Designing a minibinder against the ribosome association toxin RatA

This site on RatA, a toxin from Gammaproteobacteria, poses a problem of mixed chemistry. Leucines, alanines and an isoleucine lie beside glutamines and lysines, so a binder has to cover greasy side chains without stranding their polar neighbours.

The target sequence is: MSSINRSALVPYAAEQMYDLVNDIEAYPEFLPWCTAATVLARDPHAIRATLCLAKGALQQSFTTRNTLQAGRRIDMRLEAGPFQYLNGTWLFHPIGTQGCEVSLHLHFELAKGILGLAFGQVFKQLANSLVDAFCRRAEERYGTRRQC

Our starting binder, 87 residues long, is: DEFDELTKLIEKFFKLYEEGEEENMIEMSELFDKIEEKLKKLIKKGSKEAKLILKIVQEFEEEFFDKQGSPAKRYFKKKKKFLKKVQ

Computed backbone of the complex, before any changes:
């Protein structure tokens, strides 16, 4: 079993950061190793999406069902992919009027086999970099701001 | 069996990779050599999966040494060049 827990304080509103994380189709523009992102279904309360990760010769896809609490929370559950399970939560907690704390909590276990071990290393690296990647994306989209 | 041993070698390989310490560079290189030997046997038997896995593990080994200081990177490059000559 593996767990990843990351957080950051950013000078952007919780709704702004939520919108970035929930814009799944934009992920290939800035996330390392993400080569494709497809939304299979979307409504106000849920998104089903498939991400393709590639690093060198390694290429794998996985699909999640994300449950949405607008501006506050995204819960991710595995539908298909090279995991025994994948559960995740994004949290967006307002800090004052201009900032928020963005948190990511992932719990997962890779599928058995040697390919699962290799994919696990790429997935761990991506997942550990996600919060920082979204912070950098926020600067691109909303402009550089004074830290809170 | 052979698959259990290969799995254990690869688990240890990725454990050392995750640690990223230069002091483990010789152990890392020797571990990769053992993994490569076992995978090449499977490739001779026609395993496309083994070929893909070997390429992936090779890429992780290269990244491990690229992260180290110049002496470790030079050692790694010299070893690979030498192995090609005696092959």

Every structure and every effect on binding here is computed, and none is measured.

At the outset, the binder's first helix lies against target residues Ile114, Leu117, Ala118, Gln121 and Gln125. Its third helix also reaches the target's stretch from Lys55 to Leu58. All mutations are in the binder, and each step is made on, and compared with, the best design so far.

Step 1. With L6M+E11L+Y17D, predicted affinity decreases. Binder Met6 and Leu11 keep their predecessors' contacts with target Ile114 and Leu117. But binder Tyr17 donates or accepts a hydrogen bond at target Gln125, which the much shorter aspartate only grazes. That lost bond is a plausible cause, and we keep the starting design.

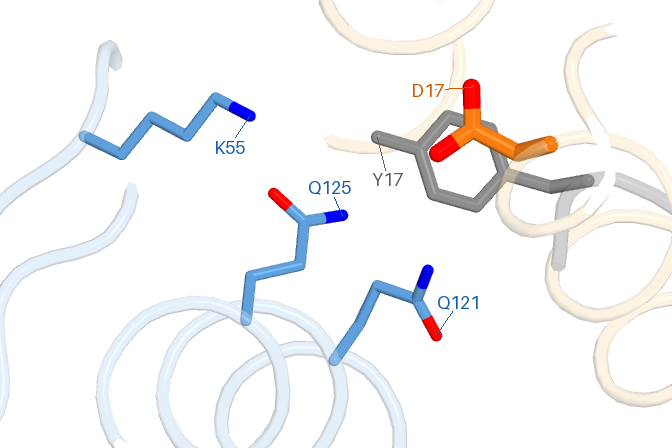
Y17D near target Gln121 and Gln125, with the old side chain gray, the new one orange and target residues blue. These views use one predicted model apiece and draw its polar contacts as dashes; the text follows the consensus of the predictions, so the two can differ.

Step 2. F14Y+E18Q+E63K is predicted to bind far more weakly, and the binder has no reliable placement. The mutations add a hydroxyl to binder Phe14, which rests on target Leu117, Ala118 and Gln121, and reverse the charge of binder Glu63, which pairs with target Lys55. Either could be costly.

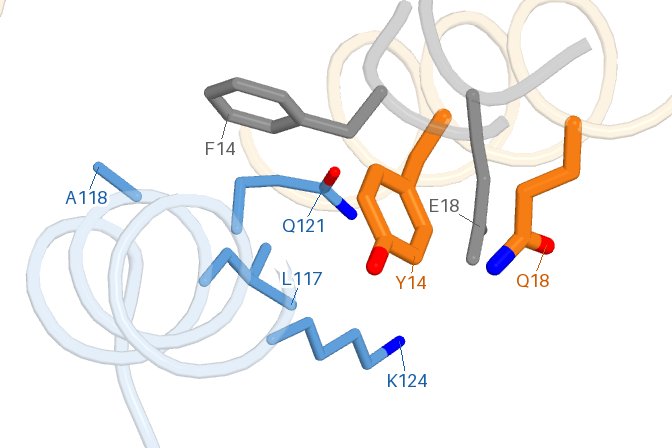
F14Y and E18Q laid onto the earlier pose, with target Leu117, Ala118, Gln121 and Lys124.

Step 3. For T7E+E11R, predicted affinity rises. Binder Glu7 rests against target Ile114, which threonine only brushed, while Arg11 maintains the contact with target Leu117. The binder's unchanged Glu18 also gains a salt bridge to target Lys124, so part of the benefit may be indirect. This becomes the best design so far.

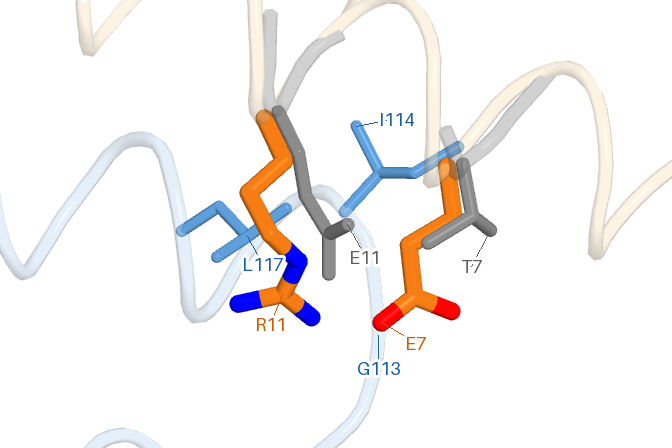
T7E and E11R beside target Gly113, Ile114 and Leu117.

Step 4. E7M+R11N is expected to hurt. Binder Met7 spreads across target Gly113, Ile114 and Leu117, and Asn11 still meets Leu117. Elsewhere, however, binder Glu18 loses its hydrogen bond and packing with target Gln121, and binder Ile53 leaves target Leu115. Extra local contact apparently fails to repay these losses.

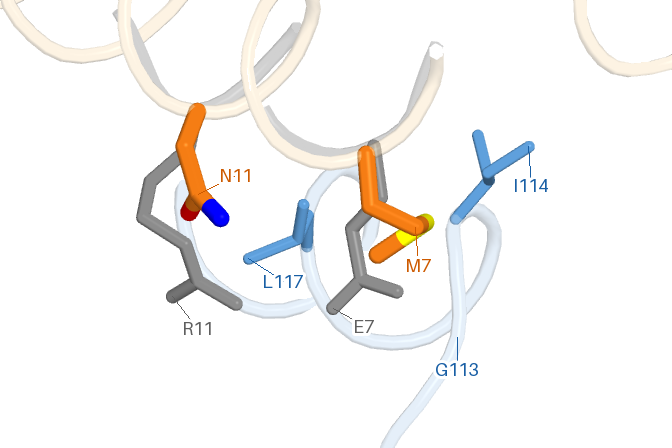
E7M and R11N with target Gly113, Ile114 and Leu117.

Step 5. F3Q+K80R leaves predicted affinity essentially unchanged. Neither binder position touches the target consistently, before or after, and we do not carry the pair forward.

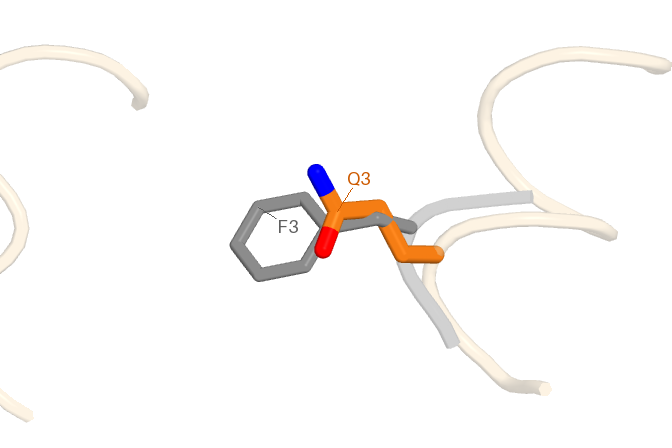
F3Q, with no target residue close enough to draw.

Step 6. Predicted affinity falls steeply with I56K+E59R+F60L, and no dependable complex emerges. Binder Ile56 had covered target Ala57 and Leu58, Glu59 had hydrogen bonded to the Ala57 backbone, and Phe60 had leaned on target Gln121. Two new positive charges probably suit this largely nonpolar patch poorly, especially with target Lys55 nearby.

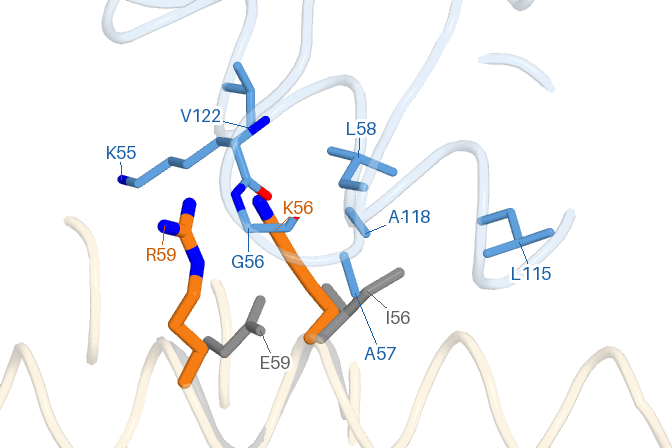
I56K and E59R laid onto the earlier pose, near target Lys55, Gly56, Ala57 and Leu58.

Step 7. Y17F+E18I+E63M is expected to hurt badly, leaving the binding mode uncertain. Together these mutations remove the binder groups that hydrogen bond to target Gln125 and Gln121 and pair with target Lys124 and Lys55. Nonpolar replacements can make none of those bonds, which likely explains the result.

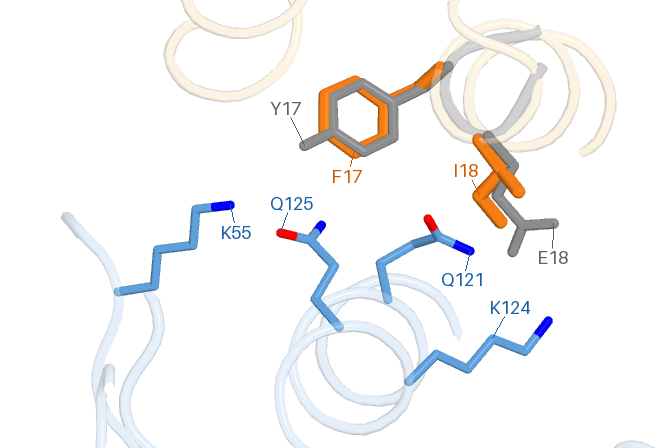
Y17F and E18I laid onto the earlier pose, facing target Lys55, Gln121, Lys124 and Gln125.

Step 8. With E7D+K55W, predicted affinity drops sharply and the pose becomes unreliable. The binder's contact with target Ile114 is handed to a shorter acid, and its contact with target Ala57 to a bulky ring. Crowding at that target loop is possible, but we cannot separate the two effects.

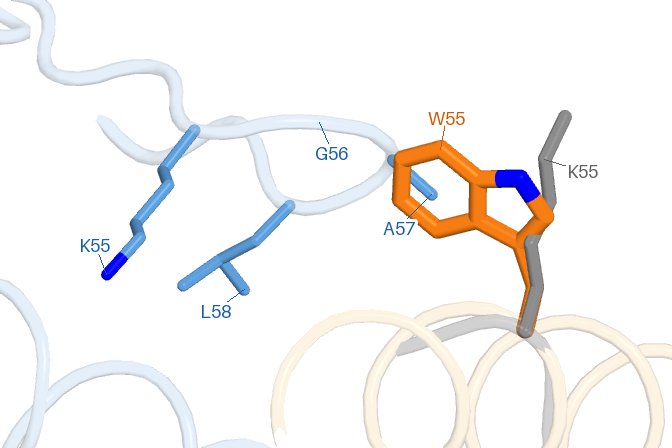
K55W laid onto the earlier pose, beside the target's stretch from Lys55 to Leu58.

Step 9. K55L+I56N is also predicted to bind much more weakly, without a trustworthy pose. Both original binder residues touched target Ala57, and Ile56 reached target Leu58 too. As in step 6, a polar group replaces that isoleucine, hinting that the position needs a hydrocarbon.

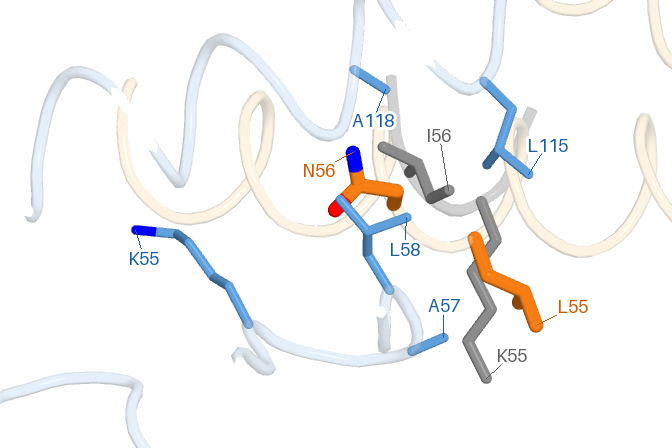
I56N and K55L with target Lys55, Ala57, Leu58, Leu115 and Ala118.

Step 10. F14Y+E18P brings a large decrease in predicted affinity, and the docking is uncertain. Proline removes binder Glu18's bonds to target Gln121 and Lys124 and tends to disrupt a helix. Tyrosine again replaces binder Phe14, but its own effect remains unknown.

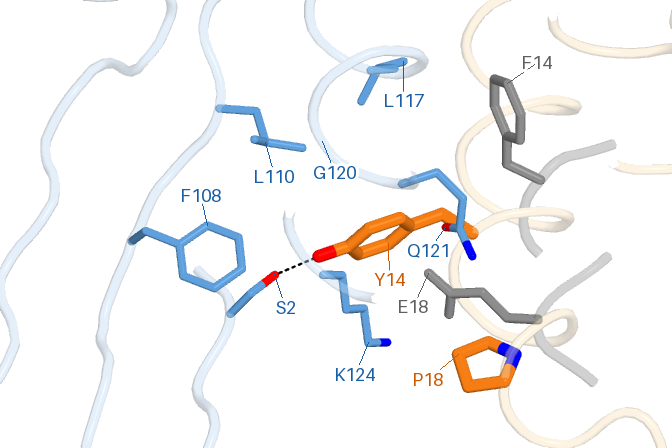
F14Y and E18P, with target residues including Leu117, Gly120, Gln121 and Lys124.

Step 11. For L6E+E18Y+E59I, predicted affinity falls a long way, and no convincing arrangement is found. A charge replaces the binder leucine on target Ile114, while the glutamates serving target Gln121, Lys124 and the Ala57 backbone disappear. Any of these could contribute.

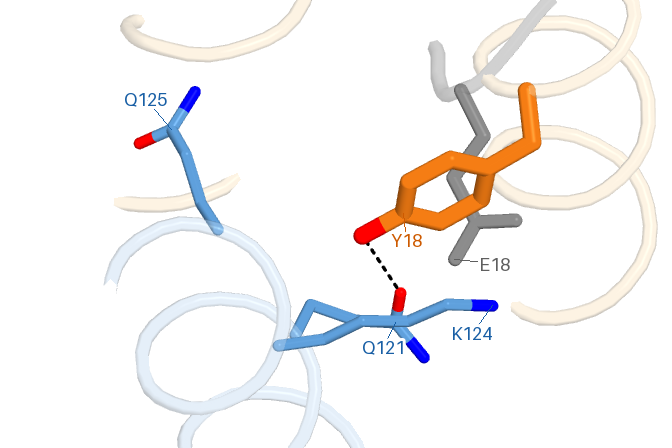
E18Y near target Gln121, Lys124 and Gln125.

Step 12. I10W+E63D is expected to hurt severely, and the binder's position is left in doubt. Tryptophan may be too large for the space binder Ile10 fills against target Ile114. Aspartate preserves the charge facing target Lys55, though with less reach.

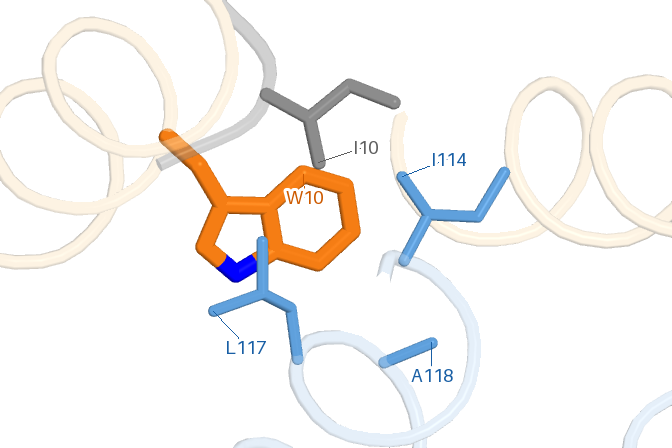
I10W beside target Ile114, Leu117 and Ala118.

Step 13. Predicted affinity decreases greatly with E7D+E18D+F60A, again without a credible complex. All three binder side chains shrink, at contacts with target Ile114, Gln121 and Lys124. The acids keep their charge, so lost reach and the missing ring are the likelier problems.

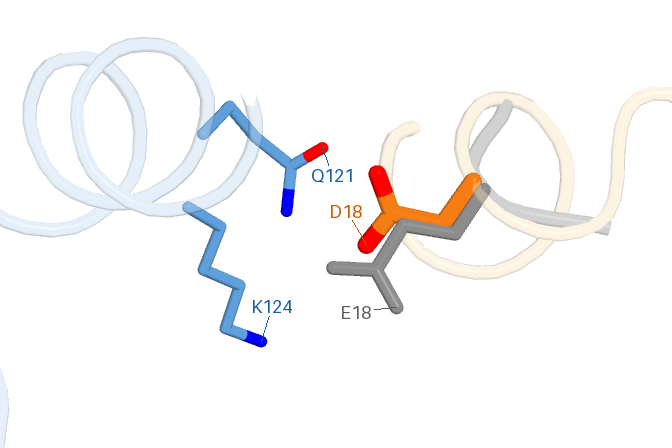
E18D laid onto the earlier pose, opposite target Gln121 and Lys124.

Step 14. F14L+I53L is predicted to bind more weakly. Binder Leu53 keeps isoleucine's contacts with target Ile114 and Leu115, but Leu14 misses target Ala118, which phenylalanine reached. Binder Glu18 also lets go of target Gln121, while Tyr17 moves against it. The ring seems to fill this space better.

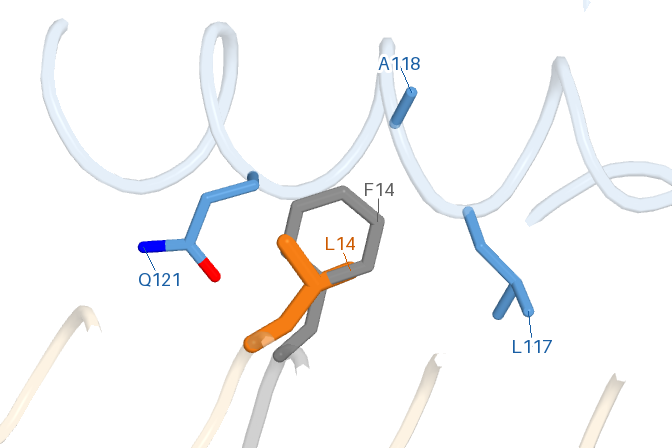
F14L against target Leu117, Ala118 and Gln121.

Step 15. With E18Y+E63D, predicted affinity falls. Binder Tyr18 touches target Lys124 and hydrogen bonds to target Asn128, but gives up the salt bridge and the bond to target Gln121. Binder Phe60 gains contact with target Lys55 and Val122, evidently not enough to compensate. Binder Asp63 still pairs with target Lys55, which casts suspicion on the tryptophan in step 12.

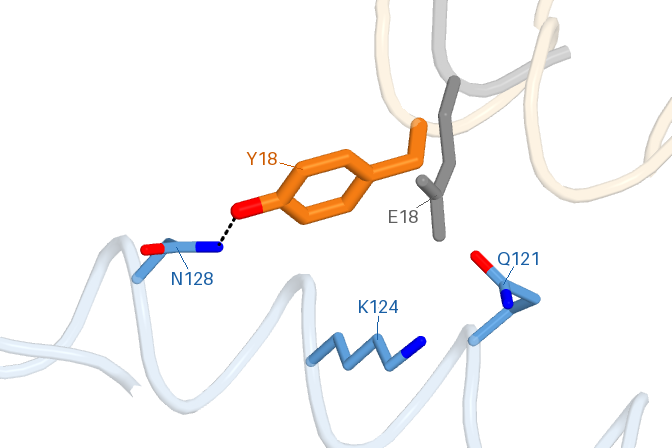
E18Y with target Gln121, Lys124 and Asn128.

Step 16. L6W+E7W is expected to hurt. Both binder rings meet target Ile114, and Trp7 adds target Gly113 and Leu117. Yet binder Glu18 loses target Gln121, which Tyr17 now touches, and binder Leu52 loses target Ala57. As in step 4, bulk here may shift the binder at the expense of distant contacts.

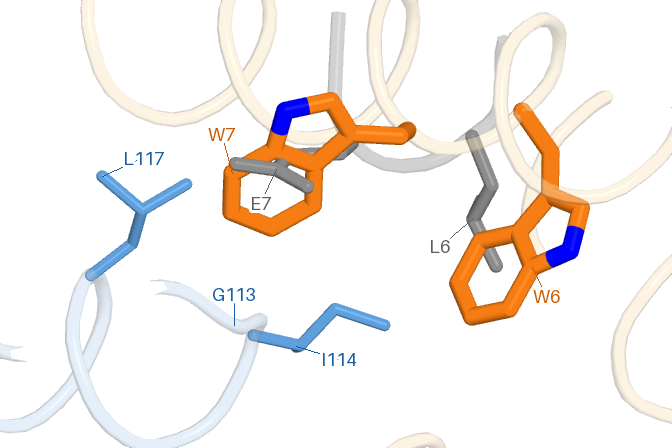
L6W and E7W over target Gly113, Ile114 and Leu117.

Step 17. Predicted affinity plunges with I10R+R11M, and the pose cannot be trusted. Binder position 11 has held its contact with target Leu117 through several different side chains. The stronger suspect is therefore arginine at binder position 10, bringing a charge against target Ile114.

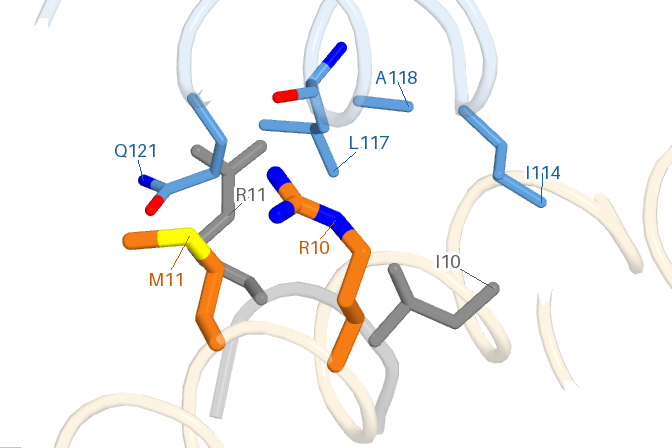
I10R and R11M laid onto the earlier pose, near target Ile114, Leu117, Ala118 and Gln121.

Step 18. With E49D+K55D, predicted affinity increases. Binder Asp49 settles against target Leu115, which glutamate scarcely reached, and Asp55 stays on target Ala57. Binder Ile56 gains target Ala118, and Phe60 gains target Val122 and Gln125, although binder Ile10, Glu18 and Glu59 each lose a packing contact. Shorter side chains may let the third helix sit closer. This is now the best design so far.

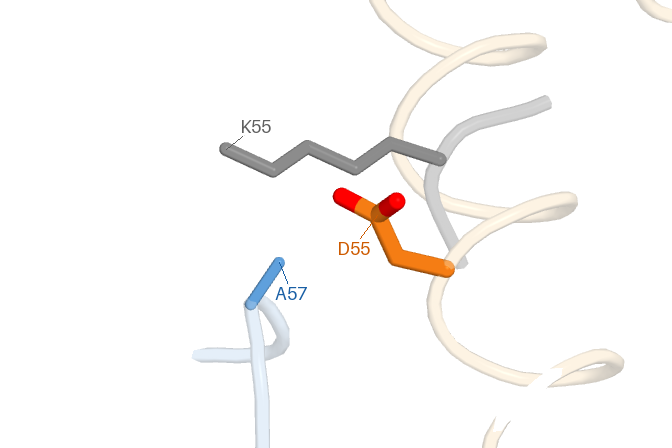
The binder's K55D beside target Ala57.

Step 19. L52I+I53V+E59I is predicted to bind more tightly, and we keep it. Binder Ile52 extends from target Leu115 to Ala57 and Leu58, while Val53 adds target Ala118 to Ile114 and Leu115. Binder position 59 only skims the target, before and after. Binder Asp55 gains a hydrogen bond to the target's Ala57 backbone, and Ile10 and Glu18 recover their packing, though Glu7 leaves target Ile114. The two compact, branched side chains plausibly fit this patch better, but neither is tested alone.

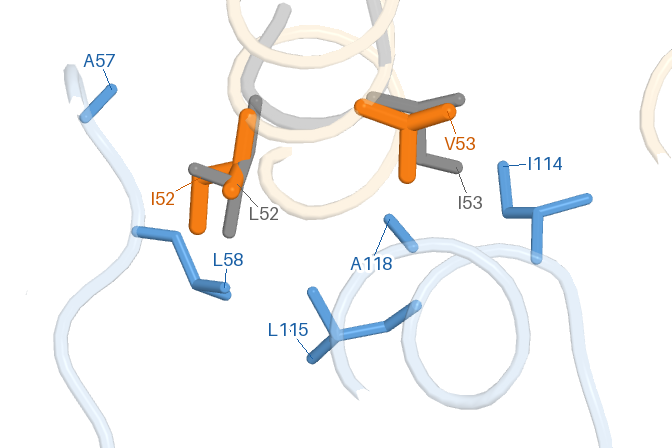
L52I and I53V among target Ala57, Leu58, Ile114, Leu115 and Ala118.

The best design overall carries T7E+E11R+E49D+L52I+I53V+K55D+E59I. Its interface is modelled with confidence, and it is predicted to bind far more tightly than the start.

Its sequence is: DEFDELEKLIRKFFKLYEEGEEENMIEMSELFDKIEEKLKKLIKKGSKDAKIVLDIVQIFEEEFFDKQGSPAKRYFKKKKKFLKKVQ

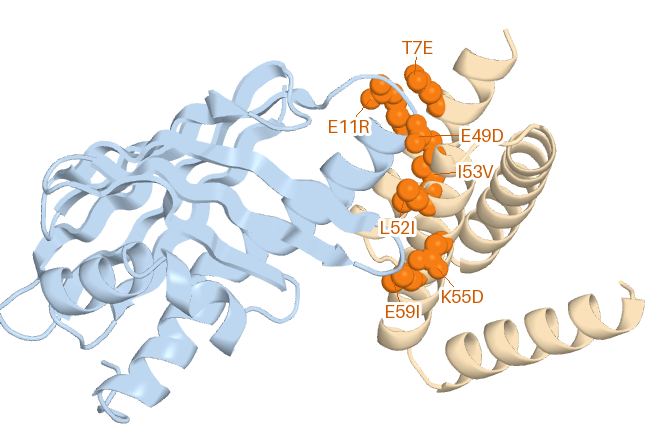
The final complex, with the target pale blue, the binder pale orange and side chains that differ from the start as orange spheres.

So what does this target want? The predictions favor a closely fitted nonpolar core. Binder Leu6 and Ile10 cover target Ile114, and Phe14 sits on target Ala118 and Gln121. Branched side chains at binder positions 52, 53 and 56 cover target Leu58, Leu115 and Ala118, while binder Phe60 reaches target Val122.

Around that core, they favor polar partners with suitable reach: binder Tyr17 for target Gln125, Glu18 for target Gln121 and Lys124, and an acid at 63 for target Lys55. The favored design also has aspartates at binder positions 49 and 55, and Glu7 and Arg11 lying against target Leu117.

The predictions disfavor designs with charged or polar groups at binder positions 6, 10 and 56, tryptophan near target Ile114, or a replacement for binder Phe14 or Glu18. Since these mutations always come in combination, each individual preference remains an inference.